# Minibinder design review: a Bacillota polysaccharide biosynthesis protein

The target was a polysaccharide biosynthesis protein from Bacillota, or possibly one domain of it.

Target sequence: MKLRKPKVCLVSSTGGHFTQLTILSKELKDSCEVCIVTEKTKILEKSNNIDYYLYQFNRKKVASLLILIKNILKSFKIVLKEKPKYIISTGAGSTVPLILLGKIYGSKVIYIESFAKRKSPTLTGKLLYKVVDRFYVQWPDMLEIFPKAEYKGAIY

Starting minibinder sequence: QAKFRPGYSLLTNAILNIIEAGEKAEPVSFELAAAVFREFLFSDDDDNEEIKTPEYRALAQKADEEFKKPLKILLKLR

Structure prediction before any mutation:
């Protein structure tokens, strides 16, 4: 039966990561049932275009343990409620709990390393490279760092 | 069978081909996921390093402007 579009969860941190996520979302909506997840900002609050919000996360702040727990709980809710077949991330650190929980629950994860990283990796990229199903880089030189990654141009 | 869809980027075509192939996810043990998560939390590296440099911010802004040109053209035709 070919009547049902696969559920795809698109997740990113804010800023340029989210800009690229929206470009990708527009191209995927024709073929996929898309769920969009990103960090909460004042500009995006109550947007009809965002399905779930994560809290902005900074590992160096005292309050980050509470925010980390909130993001783990939110990510767990998203995985159980949406049951996405695919999770696609444009980076960075705030996407880590959702990606790991999704992998545990059987989602195929496609990770796209930051556009800003032309010759060096993000921490998130280095760590997730070990566990994601497909890893894309947006600059050809990044294949030297991530030999198992694929280069198919930039999202832009 | 790989498919090319005109009007979509090469990256989007690759992603759609993965989805249409229906390949199973490779399982990850809880132990491996927990180890990766611990390393993420306690690493000395900082993902926000890319946001801190003026050169990086200028590059990202230039890329946003360059890739948004077709949309700006369409809005001007209005």
């Amino acid at each position: 039966m070919k009547l049902r579009k696969p559920k795809v969860c698109l997740v990113s941190s804010t800023g340029g990561h989210f800009t690229q996520l929206t470009i990708l979302s527009k191209e995927l909506k024709d073929s996929c049932e898309v769920c969009i997840v990103t960090e909460k900002t004042k500009i995006l609050e109550k947007s009809n275009n965002i399905d779930y919000y994560l809290y902005q996360f900074n590992r160096k702040k005292v309050a980050s343990l509470l925010i980390l727990i909130k993001n783990i709980l939110k990510s767990f809710k998203i995985v159980l409620k949406e049951k996405p077949k695919y999770i696609i991330s444009t980076g960075a650190g705030s996407t880590v709990p959702l990606i790991l929980l999704g992998k545990i629950y059987g989602s195929k994860v496609i990770y796209i390393e930051s556009f800003a990283k032309r010759k060096s990796p993000t921490l998130t990229g280095k760590l997730l490279y070990k566990v994601v199903d497909r890893f894309y880089v947006q600059w050809p030189d990044m294949l030297e760092i991530f030999p198992k990654a694929e280069y198919k141009g930039a999202i832009y | 069978q790989a498919k090319f869809r005109p009007g979509y980027s090469l990256l989007t075509n690759a992603i759609l081909n993965i989805i249409e192939a229906g390949e199973k996810a490779e399982p990850v043990s809880f132990e491996l996921a927990a180890a990766v998560f611990r390393e993420f939390l306690f690493s000395d590296d900082d993902d926000n390093e890319e946001i801190k440099t003026p050169e990086y911010r200028a590059l990202a802004q230039k890329a946003d402007e360059e890739f948004k040109k077709p949309l700006k053209i369409l809005l001007k035709l209005r």

All structures were computed rather than measured, as was every verdict on whether a mutation strengthened, weakened or preserved binding.

## F67Y

Once F67Y was in the binder's sequence, predicted affinity was essentially unchanged. Neither phenylalanine nor tyrosine at this helix 3 position touched the target consistently, so the added hydroxyl presumably had no partner there. The starting design remained the running best.

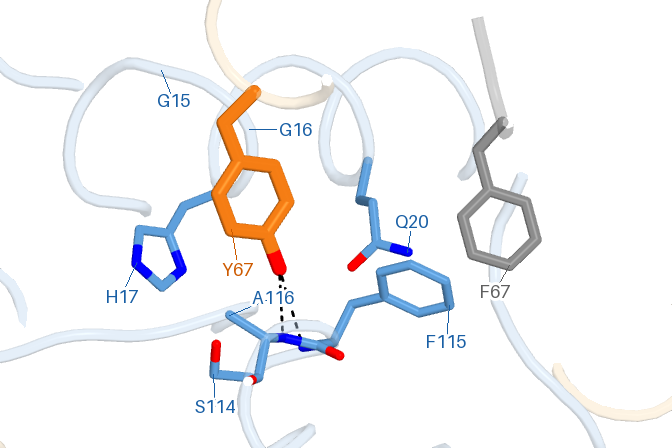
F67Y, with the old binder laid onto the new pose, the old side chain gray, the new one orange, and target residues including H17, Q20 and F115 blue. The close-ups each come from a single predicted structure, whose polar contacts are dashed; only those that persist from model to model count as bonds in the text.

## F67V

Under F67V, the modelled interface became neither appreciably stronger nor weaker. The smaller valine also found no lasting contact, suggesting that an aromatic ring mattered little here in this design. F67 was kept.

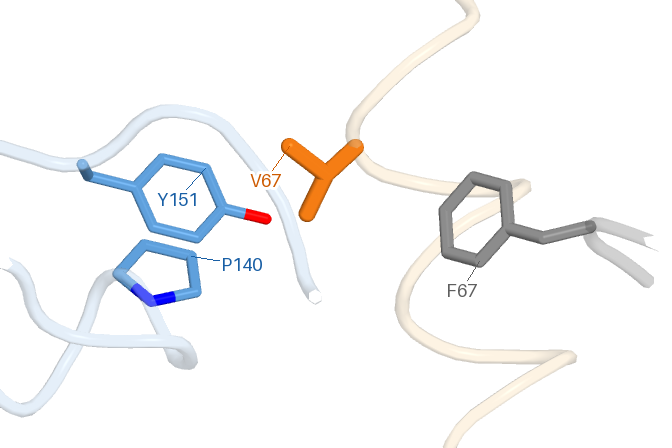
F67V near target P140 and Y151, with the old binder laid onto the new pose.

## R38E

Versus the running best, the R38E candidate was predicted to be the stronger binder. Position 38, in helix 2, had no persistent target contact before or after. Elsewhere, binder D46 gained a salt bridge to target K60 and binder A60 settled against the same lysine, while binder Y56 left target A116. Replacing a positive charge with a negative one may have suited this lysine-rich target at longer range. R38E was carried forward.

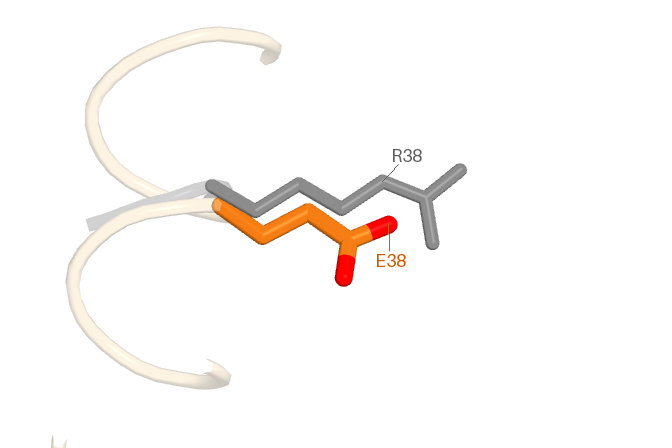
R38E, with no target residue close enough to be drawn.

## L32T/F40M

L32T/F40M seemed to diminish predicted affinity. In helix 2, L32 had rested against target V131, which the smaller, more polar threonine only grazed. M40 kept the phenylalanine's contacts with target F57, G93, V96 and L127 and added a backbone hydrogen bond to target R59, but the binder moved. Either the lost leucine packing or the missing ring could have been responsible, and neither mutation was kept.

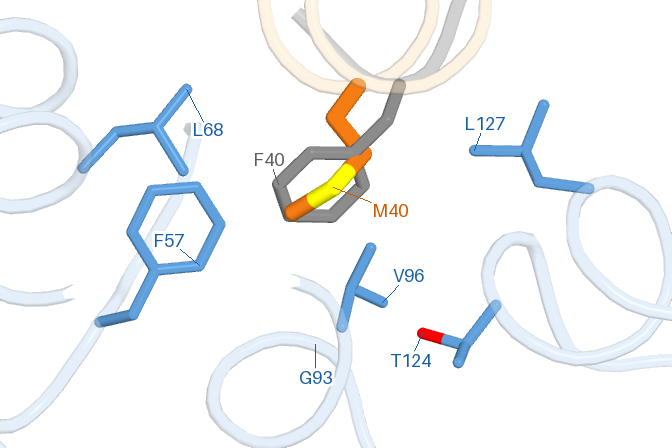
F40M among target F57, L68, G93, V96, T124 and L127.

## Y8H

With Y8H in the sequence, computed affinity was lower. In the binder's opening loop, Y8 had lain against target E27 and hydrogen-bonded to target D30. Histidine stayed against E27 and bonded to its backbone instead, plausibly because it was too short to reach D30. Binder contacts with target K60 and K61 also fell away. Y8 was retained.

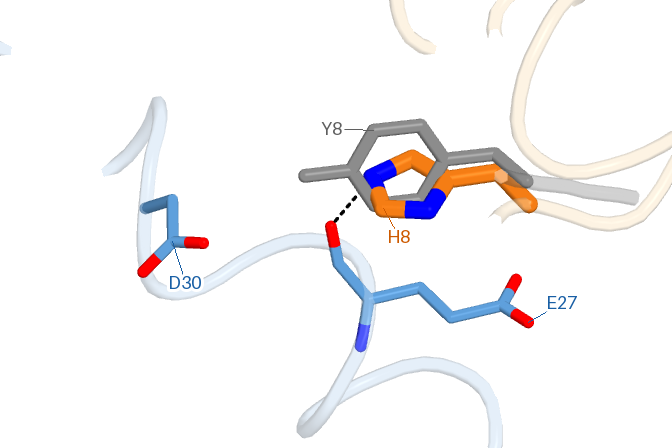
Y8H beside target E27 and D30.

## A14K/F40E

Under A14K/F40E, the interface was predicted to become far weaker, and the binder could not be placed reliably. A14 in helix 1 had fitted against target Y136 and K152, while F40 had occupied the largely nonpolar site around target F57, V96 and L127. A long lysine beside K152 and a carboxylate in that site both looked unfavorable, but their effects could not be separated. Both were dropped.

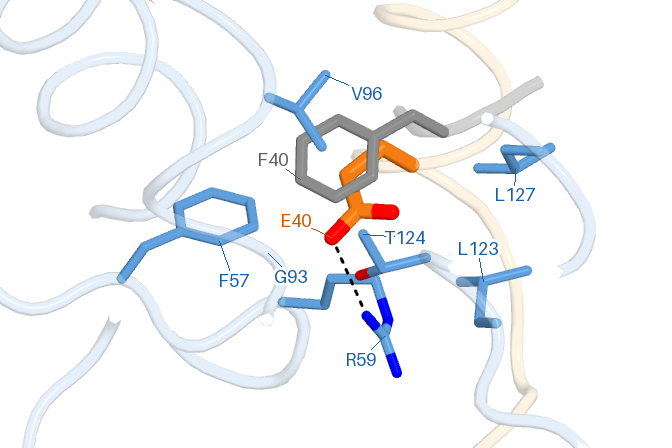
F40E with target residues including F57, R59, V96 and L127.

## L11V/F37Y

Against the running best, L11V/F37Y was modelled as the weaker binder and was set aside. Shortening L11 in helix 1 preserved contact with target K152 and I155 but gave up I112 and Y136. In helix 2, Y37 retained target L68, I72, V96 and L100 and added P97. The cost may have come from valine's shorter reach, a hydroxyl in nonpolar surroundings, or both.

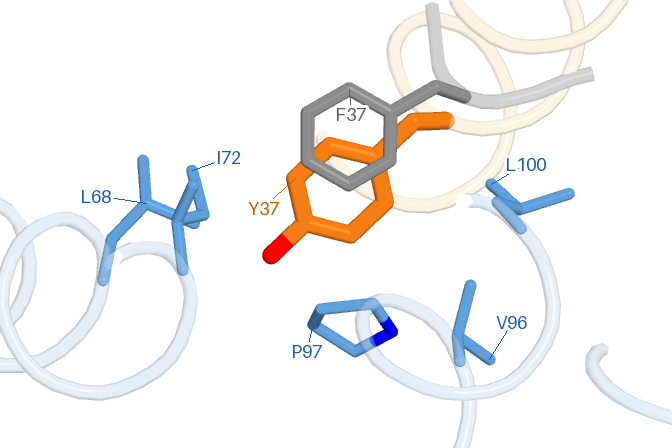
F37Y among target L68, I72, V96, P97 and L100.

## D47M/A60Q

D47M/A60Q appeared to reduce computed affinity. The binder's loop residue D47 had hydrogen-bonded to the backbone of target L123 and T124 and to the T124 side chain. Methionine, lacking the carboxylate, merely touched target G93. In helix 3, Q60 lost the alanine's contact with target K60, and the binder was displaced. The missing hydrogen bonds were a plausible but unisolated cause, and the pair was discarded.

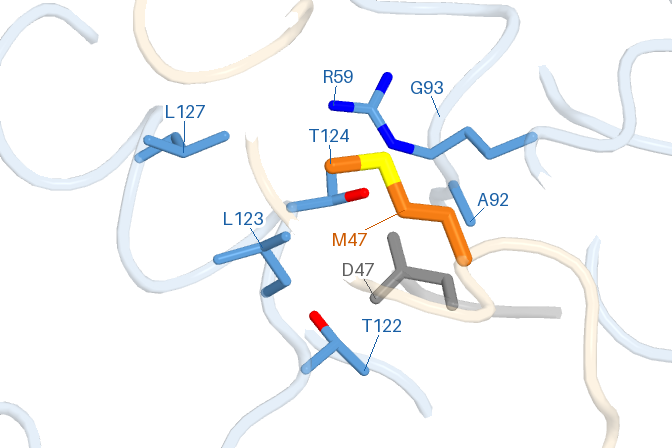
D47M near target residues including A92, G93, L123 and T124.

## L10S

Once L10S was introduced, expected affinity was lower. L10 in helix 1 had leaned on target K152, which serine scarcely reached. A lysine offers a hydrocarbon stem as well as a charge, and leucine probably covered that stem better. L10 stayed.

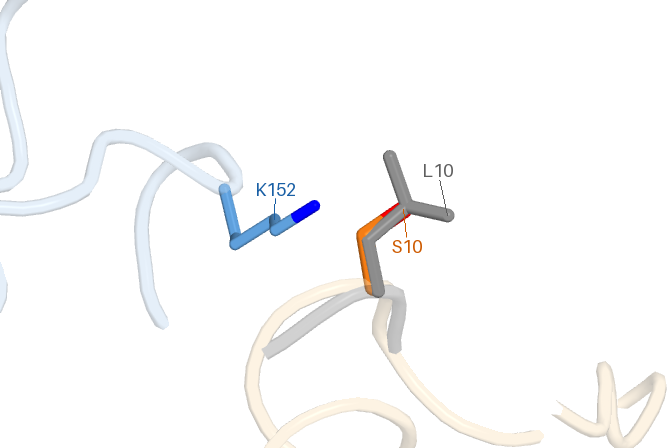
L10S beside target K152.

## L10V/A63I

Under L10V/A63I, the modelled interface became weaker. Valine maintained the contact with target K152. In helix 3, position 63 exchanged target K60 and K61 for T19 and Y156, and binder D46 lost its salt bridge to K60. The bulkier isoleucine may have disturbed that region, although a cost from valine could not be excluded. Neither was adopted.

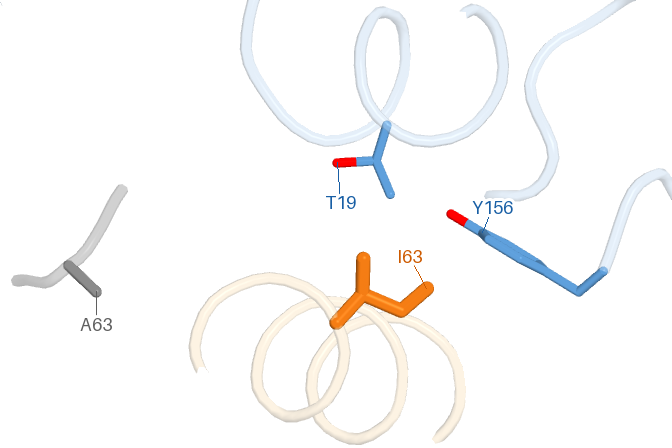
A63I near target T19 and Y156, with the old binder laid onto the new pose.

## E23Q

Compared with the running best, the E23Q candidate was predicted to bind more weakly. E23, in the loop after helix 1, had formed salt bridges with target K108 and R134, whereas neutral glutamine managed only a hydrogen bond to K108. Binder K24 also lost its backbone hydrogen bond to that lysine. The negative charge apparently helped secure the loop in this design, and E23 was kept.

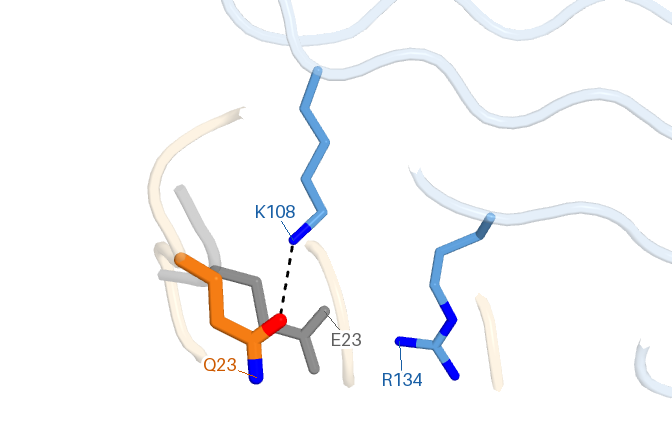
E23Q beside target K108 and R134.

## E26N/D46Q

E26N/D46Q seemed to diminish modelled affinity, and neither loop mutation was kept. N26 preserved the backbone hydrogen bonds to target K103 and D133. Q46 lost the aspartate's salt bridge and only brushed target R59 and K60, while the binder changed position. The contacts pointed toward D46Q, but both mutations removed negative charge and neither was tested alone.

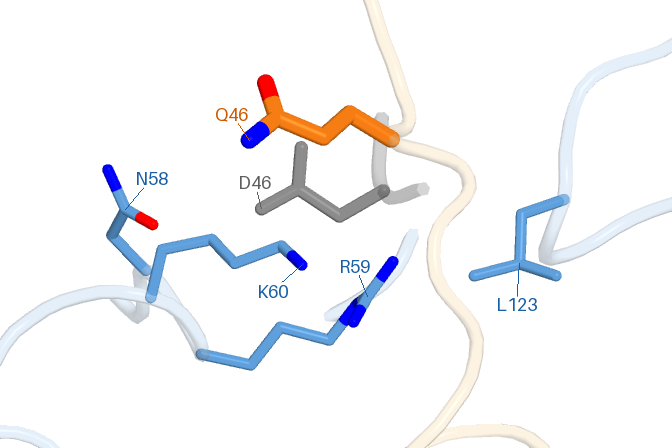
D46Q near target N58, R59, K60 and L123.

## L16F

With L16F in place, predicted affinity was far lower. This helix 1 position still met target L28 and now also reached S31, but the binder moved, and its D46 salt bridge and other contacts with target K60 disappeared. The ring may have been too bulky to fit without displacing the binder. L16 was retained.

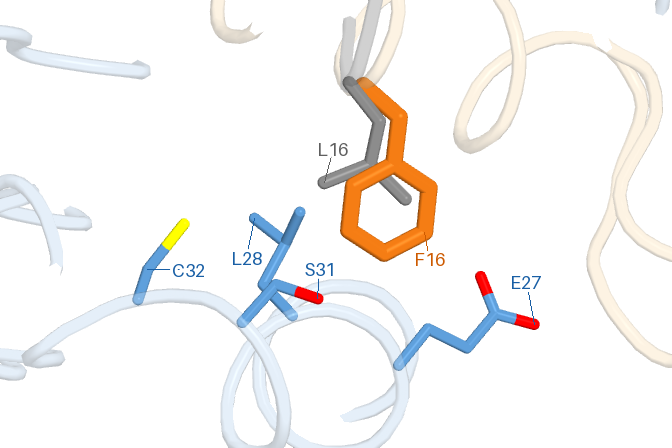
L16F among target E27, L28, S31 and C32.

## S43N/L71R

Under S43N/L71R, the computed interface weakened. In the loop after helix 2, N43 reproduced serine's backbone hydrogen bond to target R59 and its contact with L123. In helix 3, L71 had touched target L65, whereas arginine found no regular partner, and the binder sat differently. Losing that nonpolar contact was one possible explanation, though S43N may have contributed. Both were dropped.

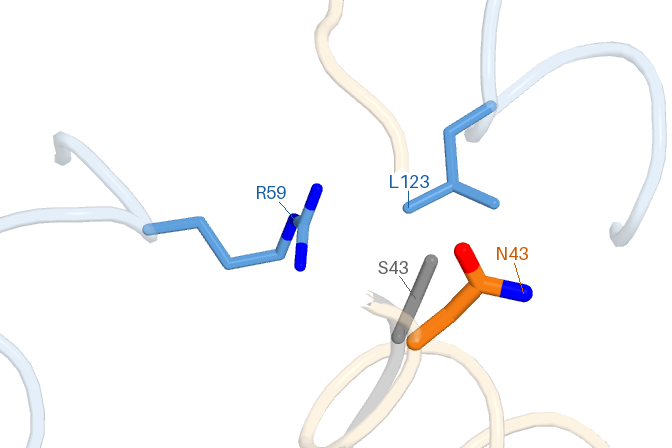
S43N beside target R59 and L123.

## E66L

Versus the running best, the E66L candidate was expected to be the stronger binder. Glutamate at this helix 3 position had made no sustained contact, while leucine nestled against target I69. Binder F40, N48 and Y56 gained contacts with target L68, K60 and V62 respectively, although others lapsed, including binder F37 with target V96. A nonpolar side chain probably helped helix 3 settle onto this hydrophobic surface. E66L joined R38E in the running best.

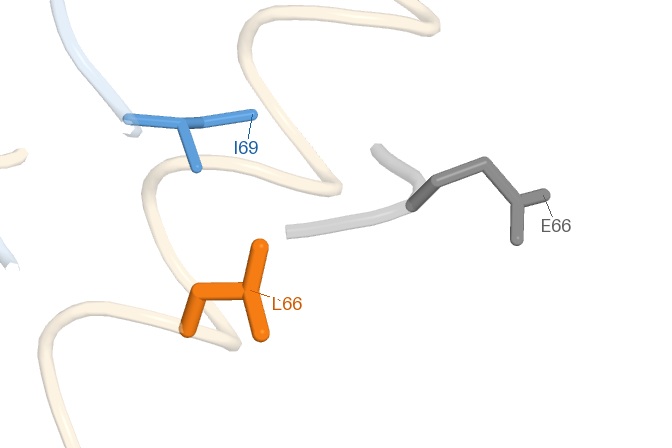
E66L beside target I69, with the old binder laid onto the new pose.

## L71N

L71N seemed to diminish predicted affinity sharply. In the new running best, L71 of helix 3 lay against target L101 and I104. Asparagine held neither, and the binder was repositioned. A polar amide was presumably a poor match for those aliphatic side chains, and L71 stayed.

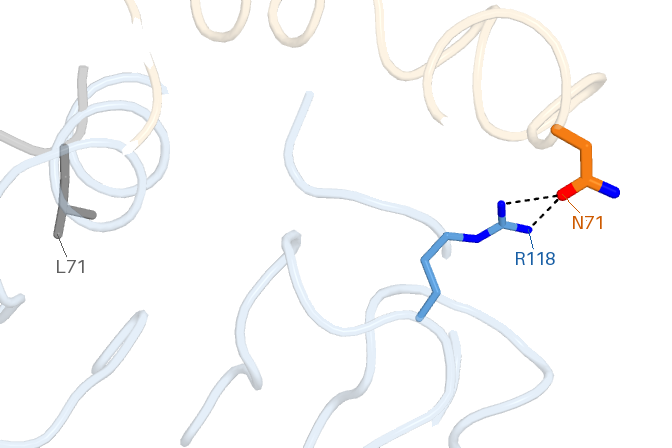
L71N near target R118, with the old binder laid onto the new pose.

## F37A

Once F37A was in the sequence, computed affinity was far lower. The ring in helix 2 had spanned target L68, I72 and L100, but alanine only skimmed L100. Binder A63 and L66 also lost target I69, and binder F67 lost target L100. This suggested that F37, which was kept, both filled a hydrophobic site and supported helix 3.

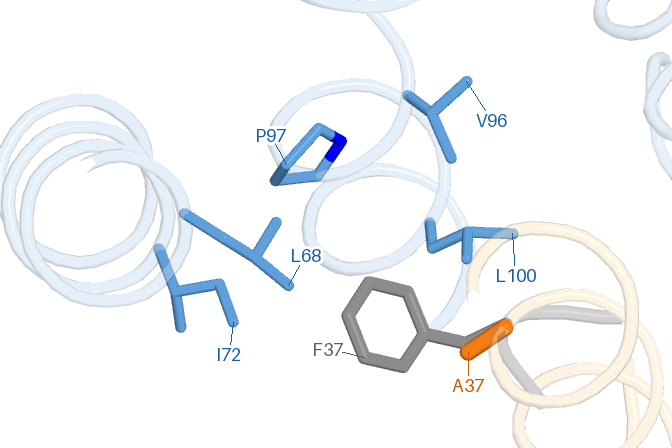
F37A among target L68, I72, V96, P97 and L100.

## I19V/L75V

Under I19V/L75V, the predicted interface became much weaker. In helix 1, V19 kept target P6 and Y86 and gained a backbone hydrogen bond to Y86, but lost C32. In helix 3, V75 lost the leucine's contact with target I104, and the binder moved. Either shortened side chain could have loosened the fit, and neither was adopted.

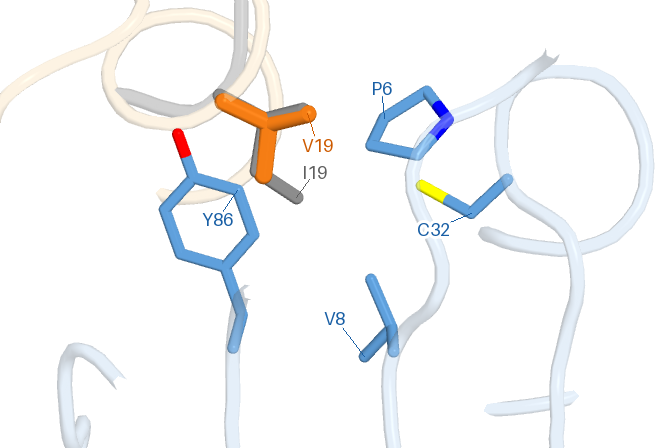
I19V among target P6, V8, C32 and Y86.

## P27E/D64I

Relative to the running best, P27E/D64I was modelled as the stronger binder and was carried forward. Neither binder position, 27 in a loop or 64 in helix 3, engaged the target consistently before or after. Binder V28 and L41 regained target V131 and L68 respectively, and F40 added a backbone hydrogen bond to target K60, while binder E23 lost its salt bridges. These contacts did not clearly explain the gain, and neither mutation could be credited alone.

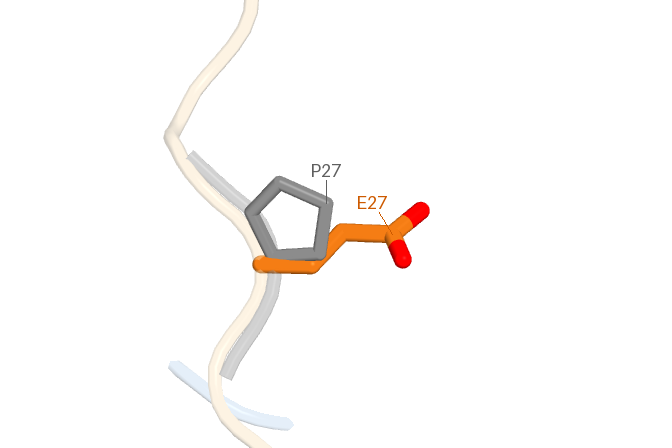
P27E, with no target residue near enough to be drawn.

## P27E/R38E/D64I/E66L

The best design overall combined these mutations. It was predicted to bind far better than the starting design, with a confidently modelled interface.

Final sequence: QAKFRPGYSLLTNAILNIIEAGEKAEEVSFELAAAVFEEFLFSDDDDNEEIKTPEYRALAQKAIELFKKPLKILLKLR

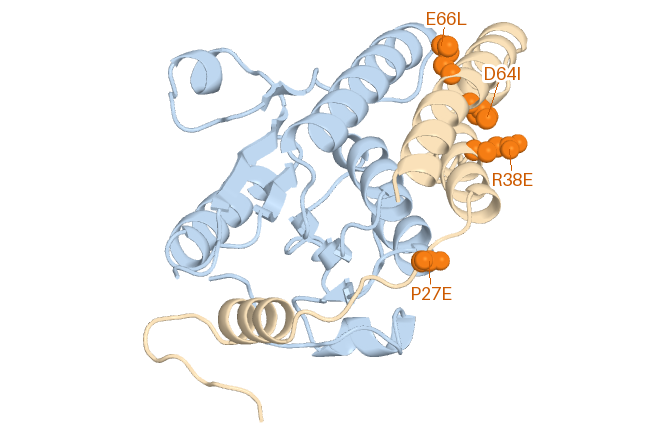
The whole final complex, with the target pale blue, the binder pale orange and the P27E/R38E/D64I/E66L side chains as orange spheres.

## What this target wants from a binder

The predictions favored closely fitted hydrophobic side chains on all three binder helices. Single mutations supported leucine at 10 against target K152, leucine at 16 against target L28, and a large nonpolar residue at 37 against target L68, I72 and L100. In helix 3, they supported leucines at 66 and 71, facing target I69 and target L101 and I104 respectively. Binder L11, I19, F40 and L75 also looked worth preserving, though that evidence came from paired mutations. Binder F67 tolerated early substitutions but ended up against target I72, L100 and L101, so that tolerance may not have lasted.

In the binder's loops, the predictions favored tyrosine at 8, within hydrogen-bonding reach of target D30. Acidic residues at 23 and, less certainly, 46 and 47 appeared useful in earlier designs, although none held a lasting contact in the final complex. In helix 2, glutamate was preferred to arginine at 38 even without direct contact.

The predictions argued against shrinking the hydrophobic anchors, making them polar or charged, and enlarging position 16 to phenylalanine.